A methionine in a loop just past a helix offers its flexible, hydrophobic side chain at this site on the target, a DUF413 domain-containing protein from Shewanella. The binder is a nanobody.

Target sequence: MSNLKFRLSASHFYDDANFPRGFNRCGEFTRVQAELLTLYGLNMRALAAGMLLAENEEEQHFINVVNGIEAANTLIEFTWLKYMSLVTTPKRFFSLSGERNLSKQPALMPSSEY

Starting nanobody: QVQLVEYGGGSVQAGGYLRLSCVASGSGSIIDIMGWYRQAPGKERELVASIDILGRTNYADSVKGRFTISRDNAKNTVYLQMNSLKPEDTAVYYCAAMLGGPFNGLYWGQGTQVTVSS

Backbone model:
């Protein structure tokens, strides 16, 4: 992590809707992966969405991986792809009361297809 | 529900200036990054400039030195000062915001037309 050229995000990334106990306590990420999401996740998302331009080859490779042009080969890239698979895959229905829902219509995905 | 509204578009002669603003409303969450995209006829939408909550900026090469992005966090407002405008800056300019926390995603304004005549 200390040698990453990937820019640190301006603040910590959280996703309480999908990971109410945080990334580290959901069973899907190692401690290092959870830390990467926390420290870099806003910039990962911004690069993936085209909201931030790559400043170096590491960030450009990340963009290429997210767009399916190149295969993932760094922990940051594997971590983001796993995060995206977990948040874009329907894994529950609305609860009986609609509370605590992970509905297909909350802003869980950047797609307009909801 | 986040709503973004752009102001300040219009027509100007080459060499002129315009200042765009975009007000975000309905956000109870921190807006991490705000920015401006543009889309000219027949072209893909491209990032013009973005600014994060710490004030760190990112500019497209085509606008560096001419455009300045800034934000007022108290007003949830982002500004784009456009100087030395060129006809190739003609486009619809869209405000965009990316939120952290429970309002995940990228939000868009409706767009404002900027026309630069030679």

That methionine is target Met51, initially surrounded by binder Ile33, Tyr37, Leu47, Ala96 and Leu106. All structures and changes in binding described here are predicted, not measured. Each trial swaps binder residues in the reference, the best design so far.

## Trial 1: Position 52

Asp52 to Met is inferior by the score. Aspartate rests against target Ala10, whereas the methionine variant cannot be placed reliably. A longer, uncharged side chain may fit poorly here.

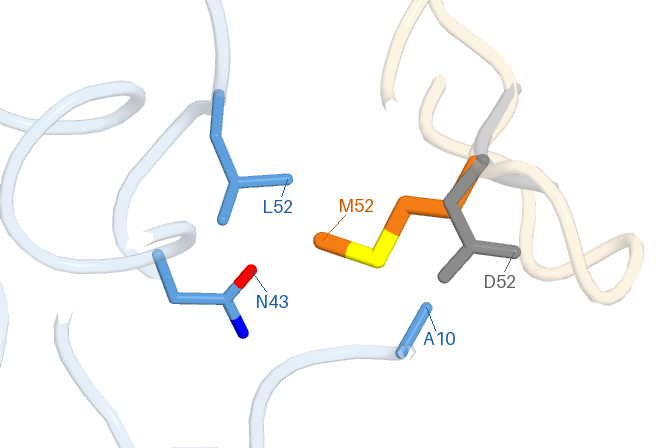
Asp52 to Met on the earlier pose, with the old side chain gray, the new one orange, and target Ala10, Asn43 and Leu52 blue. Here and below, any dashes link polar atoms that lie close in one sampled model; some don't hold up in repeat predictions, and the text doesn't count them.

## Trial 2: Positions 33 and 59

Ile33 to Phe with Tyr59 to Thr is superior by the score and becomes the reference. Isoleucine meets only target Met51, while phenylalanine also reaches Leu42, Ala46 and Leu52. Position 59 grazes target Leu53 either way. The ring probably helps by covering more hydrophobic surface, though neither swap is tested alone.

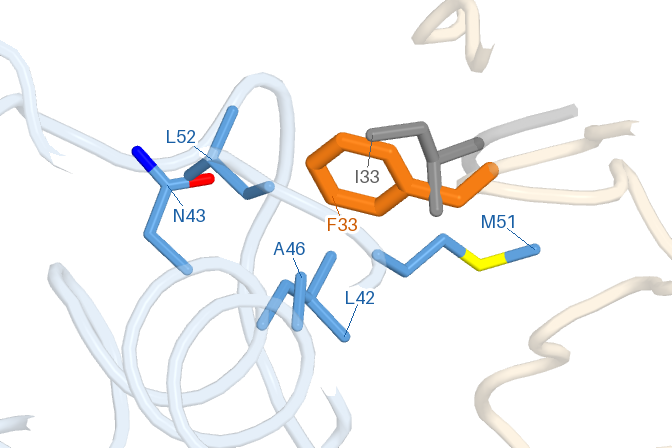
Ile33 to Phe, with target Leu42, Ala46, Met51 and Leu52.

## Trial 3: Positions 34 and 107

With Met34 to Thr and Tyr107 to Phe, the model finds binding more likely, and both are kept. Their own contacts do not explain this: position 34 still only brushes target Met51, and 107 has no lasting partner.

The binder shifts, however. Its Gly101 backbone hydrogen-bonds to target Arg45, and its Pro102 and Phe103 meet target Asp15 and Val87, respectively. Hydrogen bonds from binder Tyr37 to target Ala49 and binder Asn104 to target Arg45 disappear.

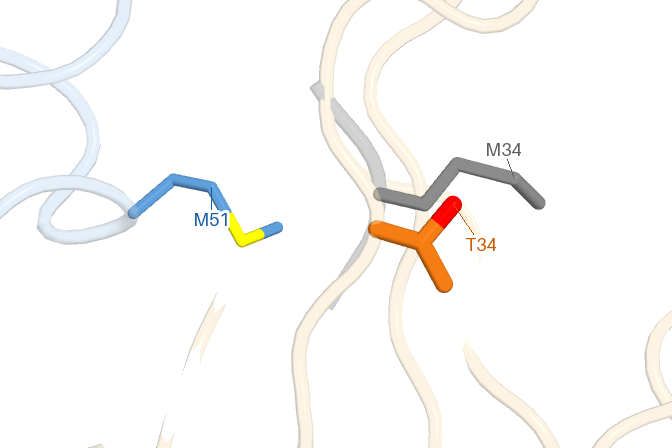
Met34 to Thr, with target Met51.

## Trial 4: Positions 98, 101 and 102

Together, Met98 to Phe, Gly101 to Trp and Pro102 to Met score as inferior. Phe98 adds contact with target Ala49, but Trp101 hardly engages, and the backbone bond to target Arg45 passes from position 101 to 102. Binder Tyr37 loses its hydrogen bond to target Gly50. The added bulk may disturb neighboring interactions.

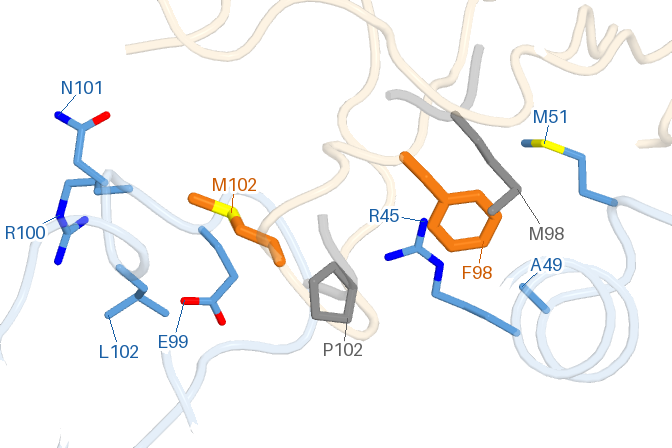
Met98 to Phe and Pro102 to Met, with target Arg45, Ala49 and Met51.

## Trial 5: Positions 102 and 103

Pro102 to Gly and Phe103 to Gly leave the score about level, so the reference stands. Packing against target Asp15, Val87 and Ala107 fades, while Gly102 forms a backbone-to-backbone hydrogen bond with target Tyr14. These changes may offset each other.

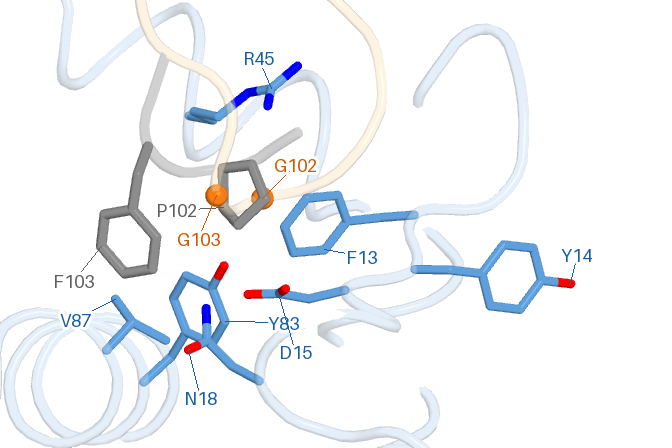
Pro102 and Phe103 to Gly, with target Tyr14, Asp15 and Val87.

## Trial 6: Positions 54 and 56

Leu54 to Val with Arg56 to Lys is less likely to bind, by the model. Valine still touches target Ala10, but lysine loses arginine's hydrogen bond to the target Leu8 backbone, and binder Met98 leaves target Met51. Lysine preserves the charge, so arginine's reach and multiple hydrogen-bond donors may be what matters.

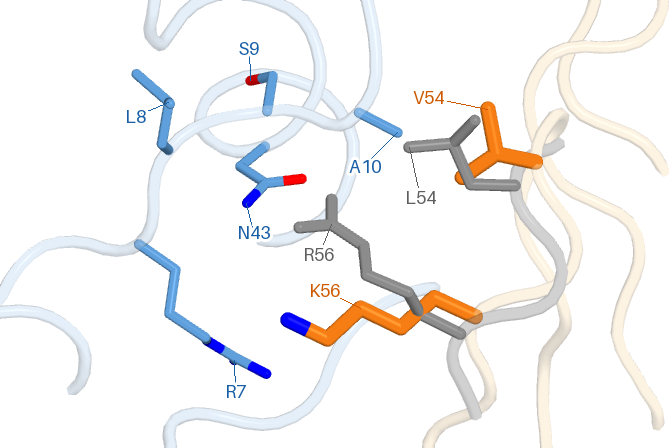
Leu54 to Val and Arg56 to Lys, with target Leu8 and Ala10.

## Trial 7: Positions 104 and 106

The score rates Asn104 to Tyr plus Leu106 to Ser inferior. Tyrosine lies against target Arg45, where asparagine had no stable partner, but serine gives up leucine's packing on target Met51 and Pro110. The binder moves and sheds the contacts gained in trial 3, which plausibly outweighs the addition.

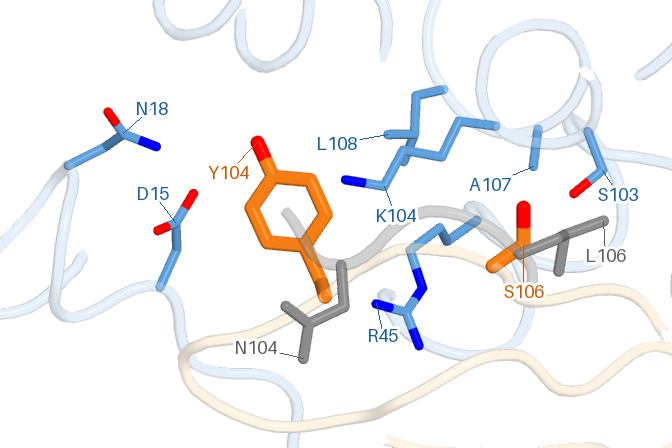
Asn104 to Tyr and Leu106 to Ser on the new pose, with target Arg45 and Ala107.

## Trial 8: Positions 52 and 106

Asp52 to Tyr with Leu106 to Ile is far inferior by the score. The original residues touch target Ala10, Met51 and Pro110; the variant has no dependable placement. Trial 1 casts suspicion on losing Asp52, although isoleucine may contribute.

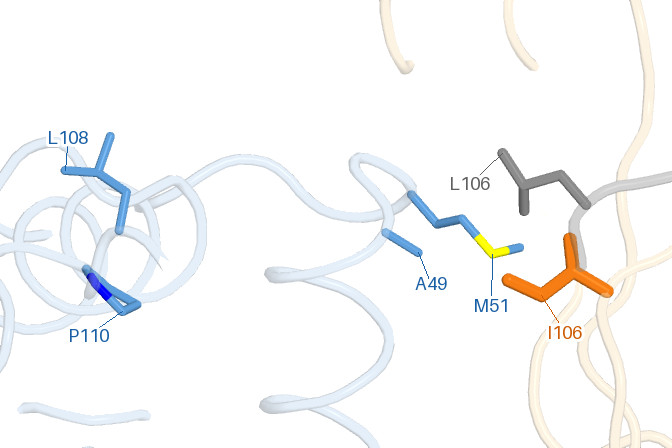
Leu106 to Ile, with target Met51 and Pro110.

## Trial 9: Position 101

Gly101 to Arg makes binding more likely in the model and is carried forward. In place of glycine's backbone bond to target Arg45, arginine lies against target Tyr14 and Asp16, forming a salt bridge with the latter.

As the binder resettles, its Phe33 gains contact with target Leu42, its Ile53 meets target Ala10, and its Asn104 bonds to the target Tyr14 backbone. Binder Pro102, Phe103 and Leu106 lose packing. This swap alone earns the gain, perhaps through both charge pairing and repositioning.

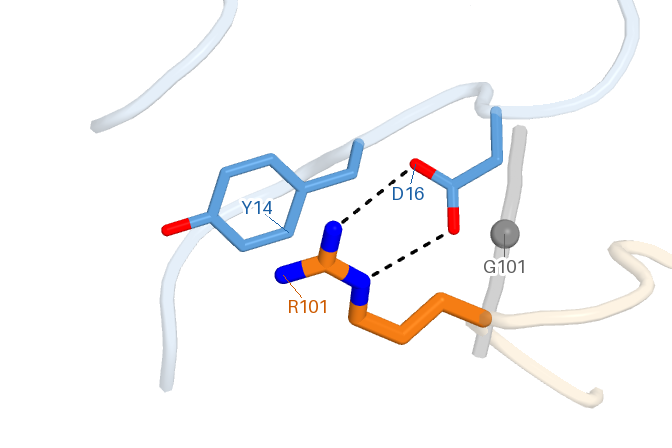
Gly101 to Arg on the new pose, with target Tyr14 and Asp16.

## Trial 10: Position 58

By the model, Asn58 to Ile is far less likely to bind. Asparagine touches target Leu52 and Leu53 and hydrogen-bonds to the latter's backbone. Isoleucine's side chain cannot make that bond, which may explain why no convincing complex emerges. Even beside leucines, exposed backbone can call for a polar partner.

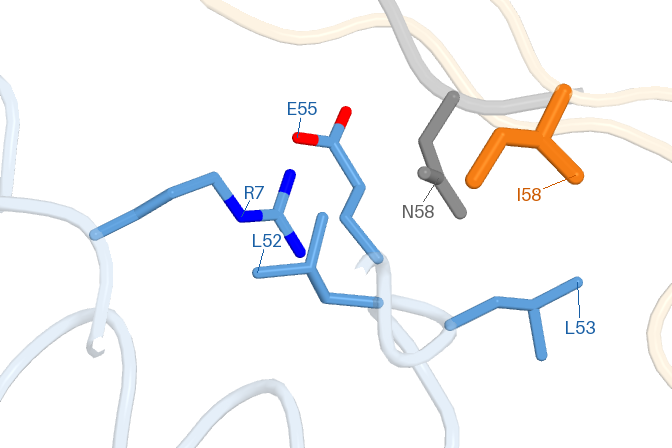
Asn58 to Ile, with target Leu52 and Leu53.

## Trial 11: Positions 54, 101 and 102

Leu54 to Asp, Arg101 to Ser and Pro102 to Gly give a far inferior score. Serine stays beside target Tyr14, but the salt bridge goes, and Asp54 puts a charge against nonpolar target Ala10. In the shifted complex, binder Leu99, Asn104 and Gly105 lose hydrogen bonds. New bonds from Ser101 and Gly102, and contacts from binder Phe103 to target Trp80 and Tyr83, apparently cannot compensate.

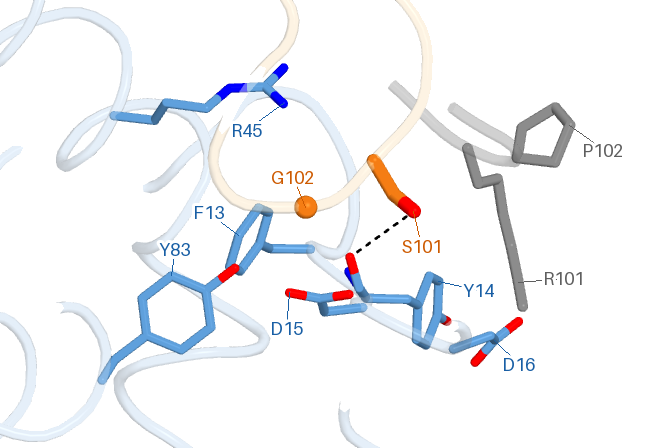
Arg101 to Ser and Pro102 to Gly on the new pose, with target Tyr14, Asp16 and Arg45.

## Trial 12: Positions 106 and 107

Leu106 to Pro with Phe107 to Tyr is inferior by the score. Leucine's faint contacts vanish, and position 107 remains unengaged. Proline's rigidity may redirect the loop: binder Phe103 reaches target Phe13 and Leu42, while binder Phe33 leaves that leucine. Binder Arg101 also loses packing on target Asp16, and binder Asn104 its bond to target Tyr14.

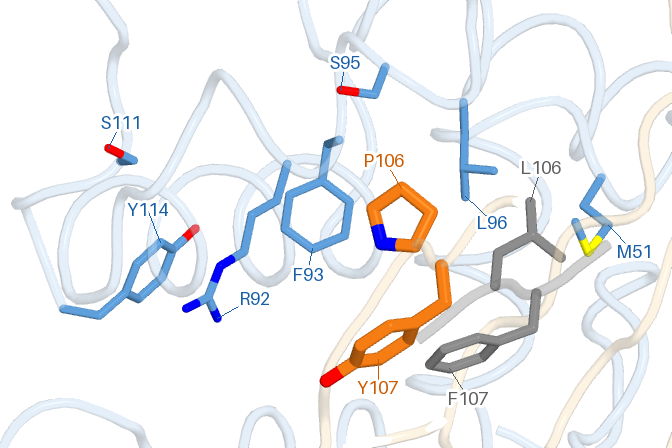
Leu106 to Pro and Phe107 to Tyr, with target Met51 and Tyr114.

## Trial 13: Position 33

Phe33 to Thr makes binding far less likely, by the model. The ring spans target Leu42, Ala46, Met51 and Leu52, and without it the binder's placement is uncertain. Small, polar threonine presumably cannot cover this patch, supporting the interpretation of trial 2.

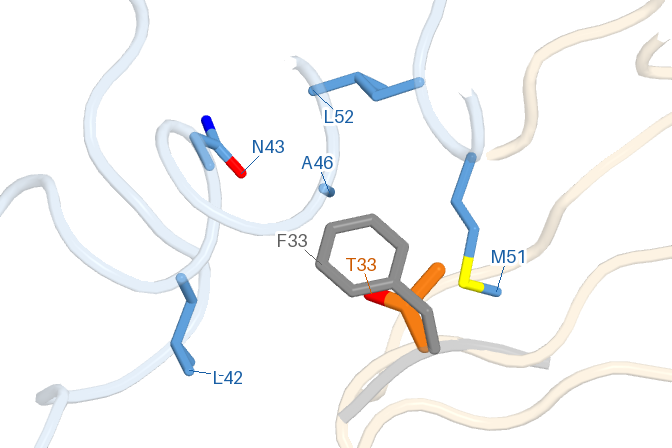
Phe33 to Thr, with target Leu42, Ala46, Met51 and Leu52.

## Trial 14: Positions 56 and 58

Arg56 to Tyr plus Asn58 to Ala scores as far inferior. The old side chains bond to the target backbone at Leu8 and Leu53, and the variant yields no trustworthy structure. Losing those bonds is a plausible cause, consistent with trials 6 and 10.

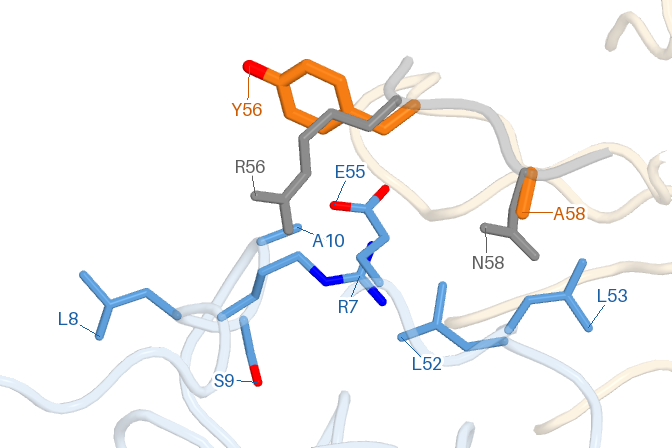
Arg56 to Tyr and Asn58 to Ala, with target Leu8, Leu52 and Leu53.

## Trial 15: Positions 56 and 106

With Arg56 to Val and Leu106 to Ala, modelled binding is far less likely. No reliable complex is found. Leu106 only skims the target in the reference, so removing arginine's bond to target Leu8 seems the likelier cause.

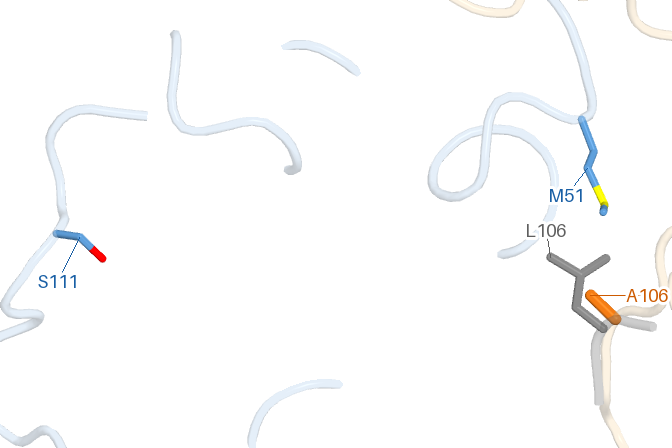
Leu106 to Ala, with target Met51 and Ser111.

## Trial 16: Positions 99 and 101

Leu99 to Tyr with Arg101 to Thr is about equal by the score and is not adopted. The salt bridge disappears, and Thr101 takes over position 99's backbone bond to target Arg45. The binder shifts, trading contacts at its Phe33 and Asn104 for packing of Pro102 on target Tyr83 and Leu106 on target Met51. The salt bridge thus appears replaceable.

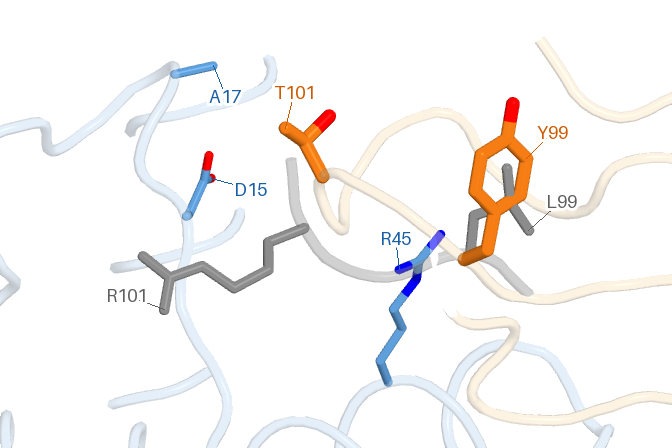
Leu99 to Tyr and Arg101 to Thr on the new pose, with target Asp15, Ala17 and Arg45.

## Trial 17: Positions 52, 53 and 101

The combination of Asp52 to Val, Ile53 to Tyr and Arg101 to Asn is far inferior by the score. It replaces two residues touching target Ala10 and the partner of target Asp16. The variant cannot be positioned with confidence, as with every Asp52 swap tried, but blame cannot be assigned to one change.

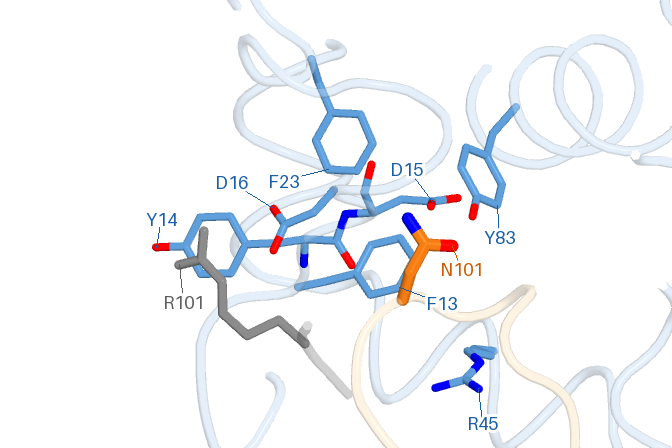
Arg101 to Asn on the earlier pose, with target Tyr14 and Asp16.

## Trial 18: Positions 98, 99 and 106

Met98 to Leu, Leu99 to Ala and Leu106 to Glu are together superior by the score and enter the reference. Leu98 keeps target Arg45 and Ala46 and adds Ala49 and Met51. Ala99 preserves the backbone bond to target Arg45, and Glu106 makes only glancing contact. Binder Tyr37 loses its bond to target Gly50, while binder Arg101 loses packing on target Asp16 but retains the salt bridge.

Broader packing at 98 may help. However, phenylalanine reaches the same residues in the inferior trial 4, so those contacts alone guarantee nothing.

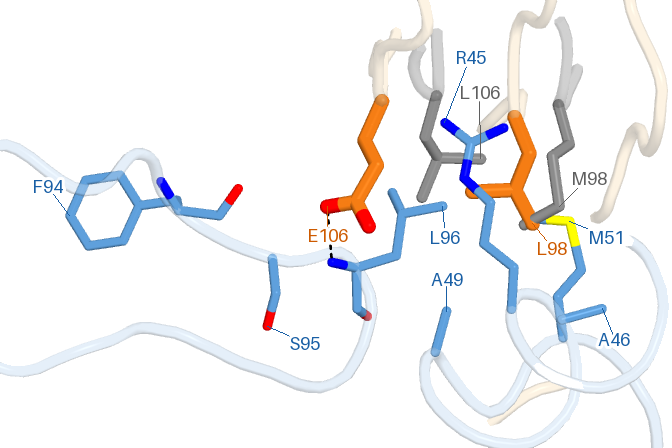
Met98 to Leu and Leu106 to Glu, with target Arg45, Ala46, Ala49 and Met51.

## The resulting design

The best design comes from trial 18: QVQLVEYGGGSVQAGGYLRLSCVASGSGSIIDFTGWYRQAPGKERELVASIDILGRTNTADSVKGRFTISRDNAKNTVYLQMNSLKPEDTAVYYCAALAGRPFNGEFWGQGTQVTVSS

It carries Phe33, Thr34, Thr59, Leu98, Ala99, Arg101, Glu106 and Phe107. By the score it is far superior to the start, and its interface is confidently predicted.

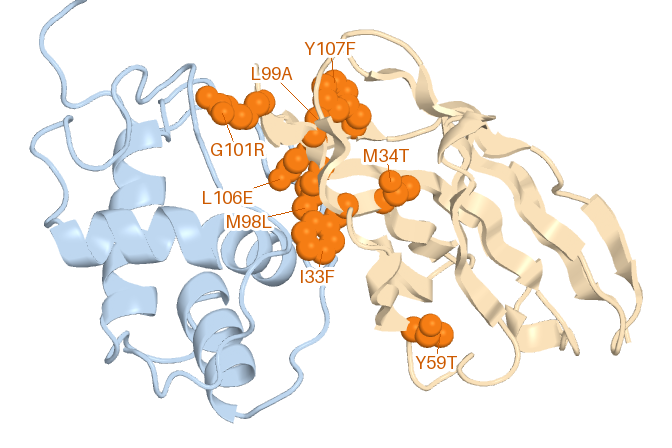
The final complex, with the target pale blue, the binder pale orange, and side chains that differ from the start as orange spheres.

## What this target wants

The predictions favor hydrophobic cover around target Met51 and the adjoining helix: an aromatic ring at binder position 33, supported by Tyr37, Leu47 and Leu98. They also favor keeping binder Asp52, Arg56 for its reach to the target backbone, and the small, polar Asn58.

In the binder's CDR3 loop, the preferred design offers backbone hydrogen bonds from positions 99 and 105 to target Arg45, and a useful but apparently replaceable Arg101 opposite target Asp16. The changes to avoid, by the model, are a small polar residue at 33 and the replacements tried at 52, 56 and 58. Adding several bulky CDR3 residues at once also looks unfavorable.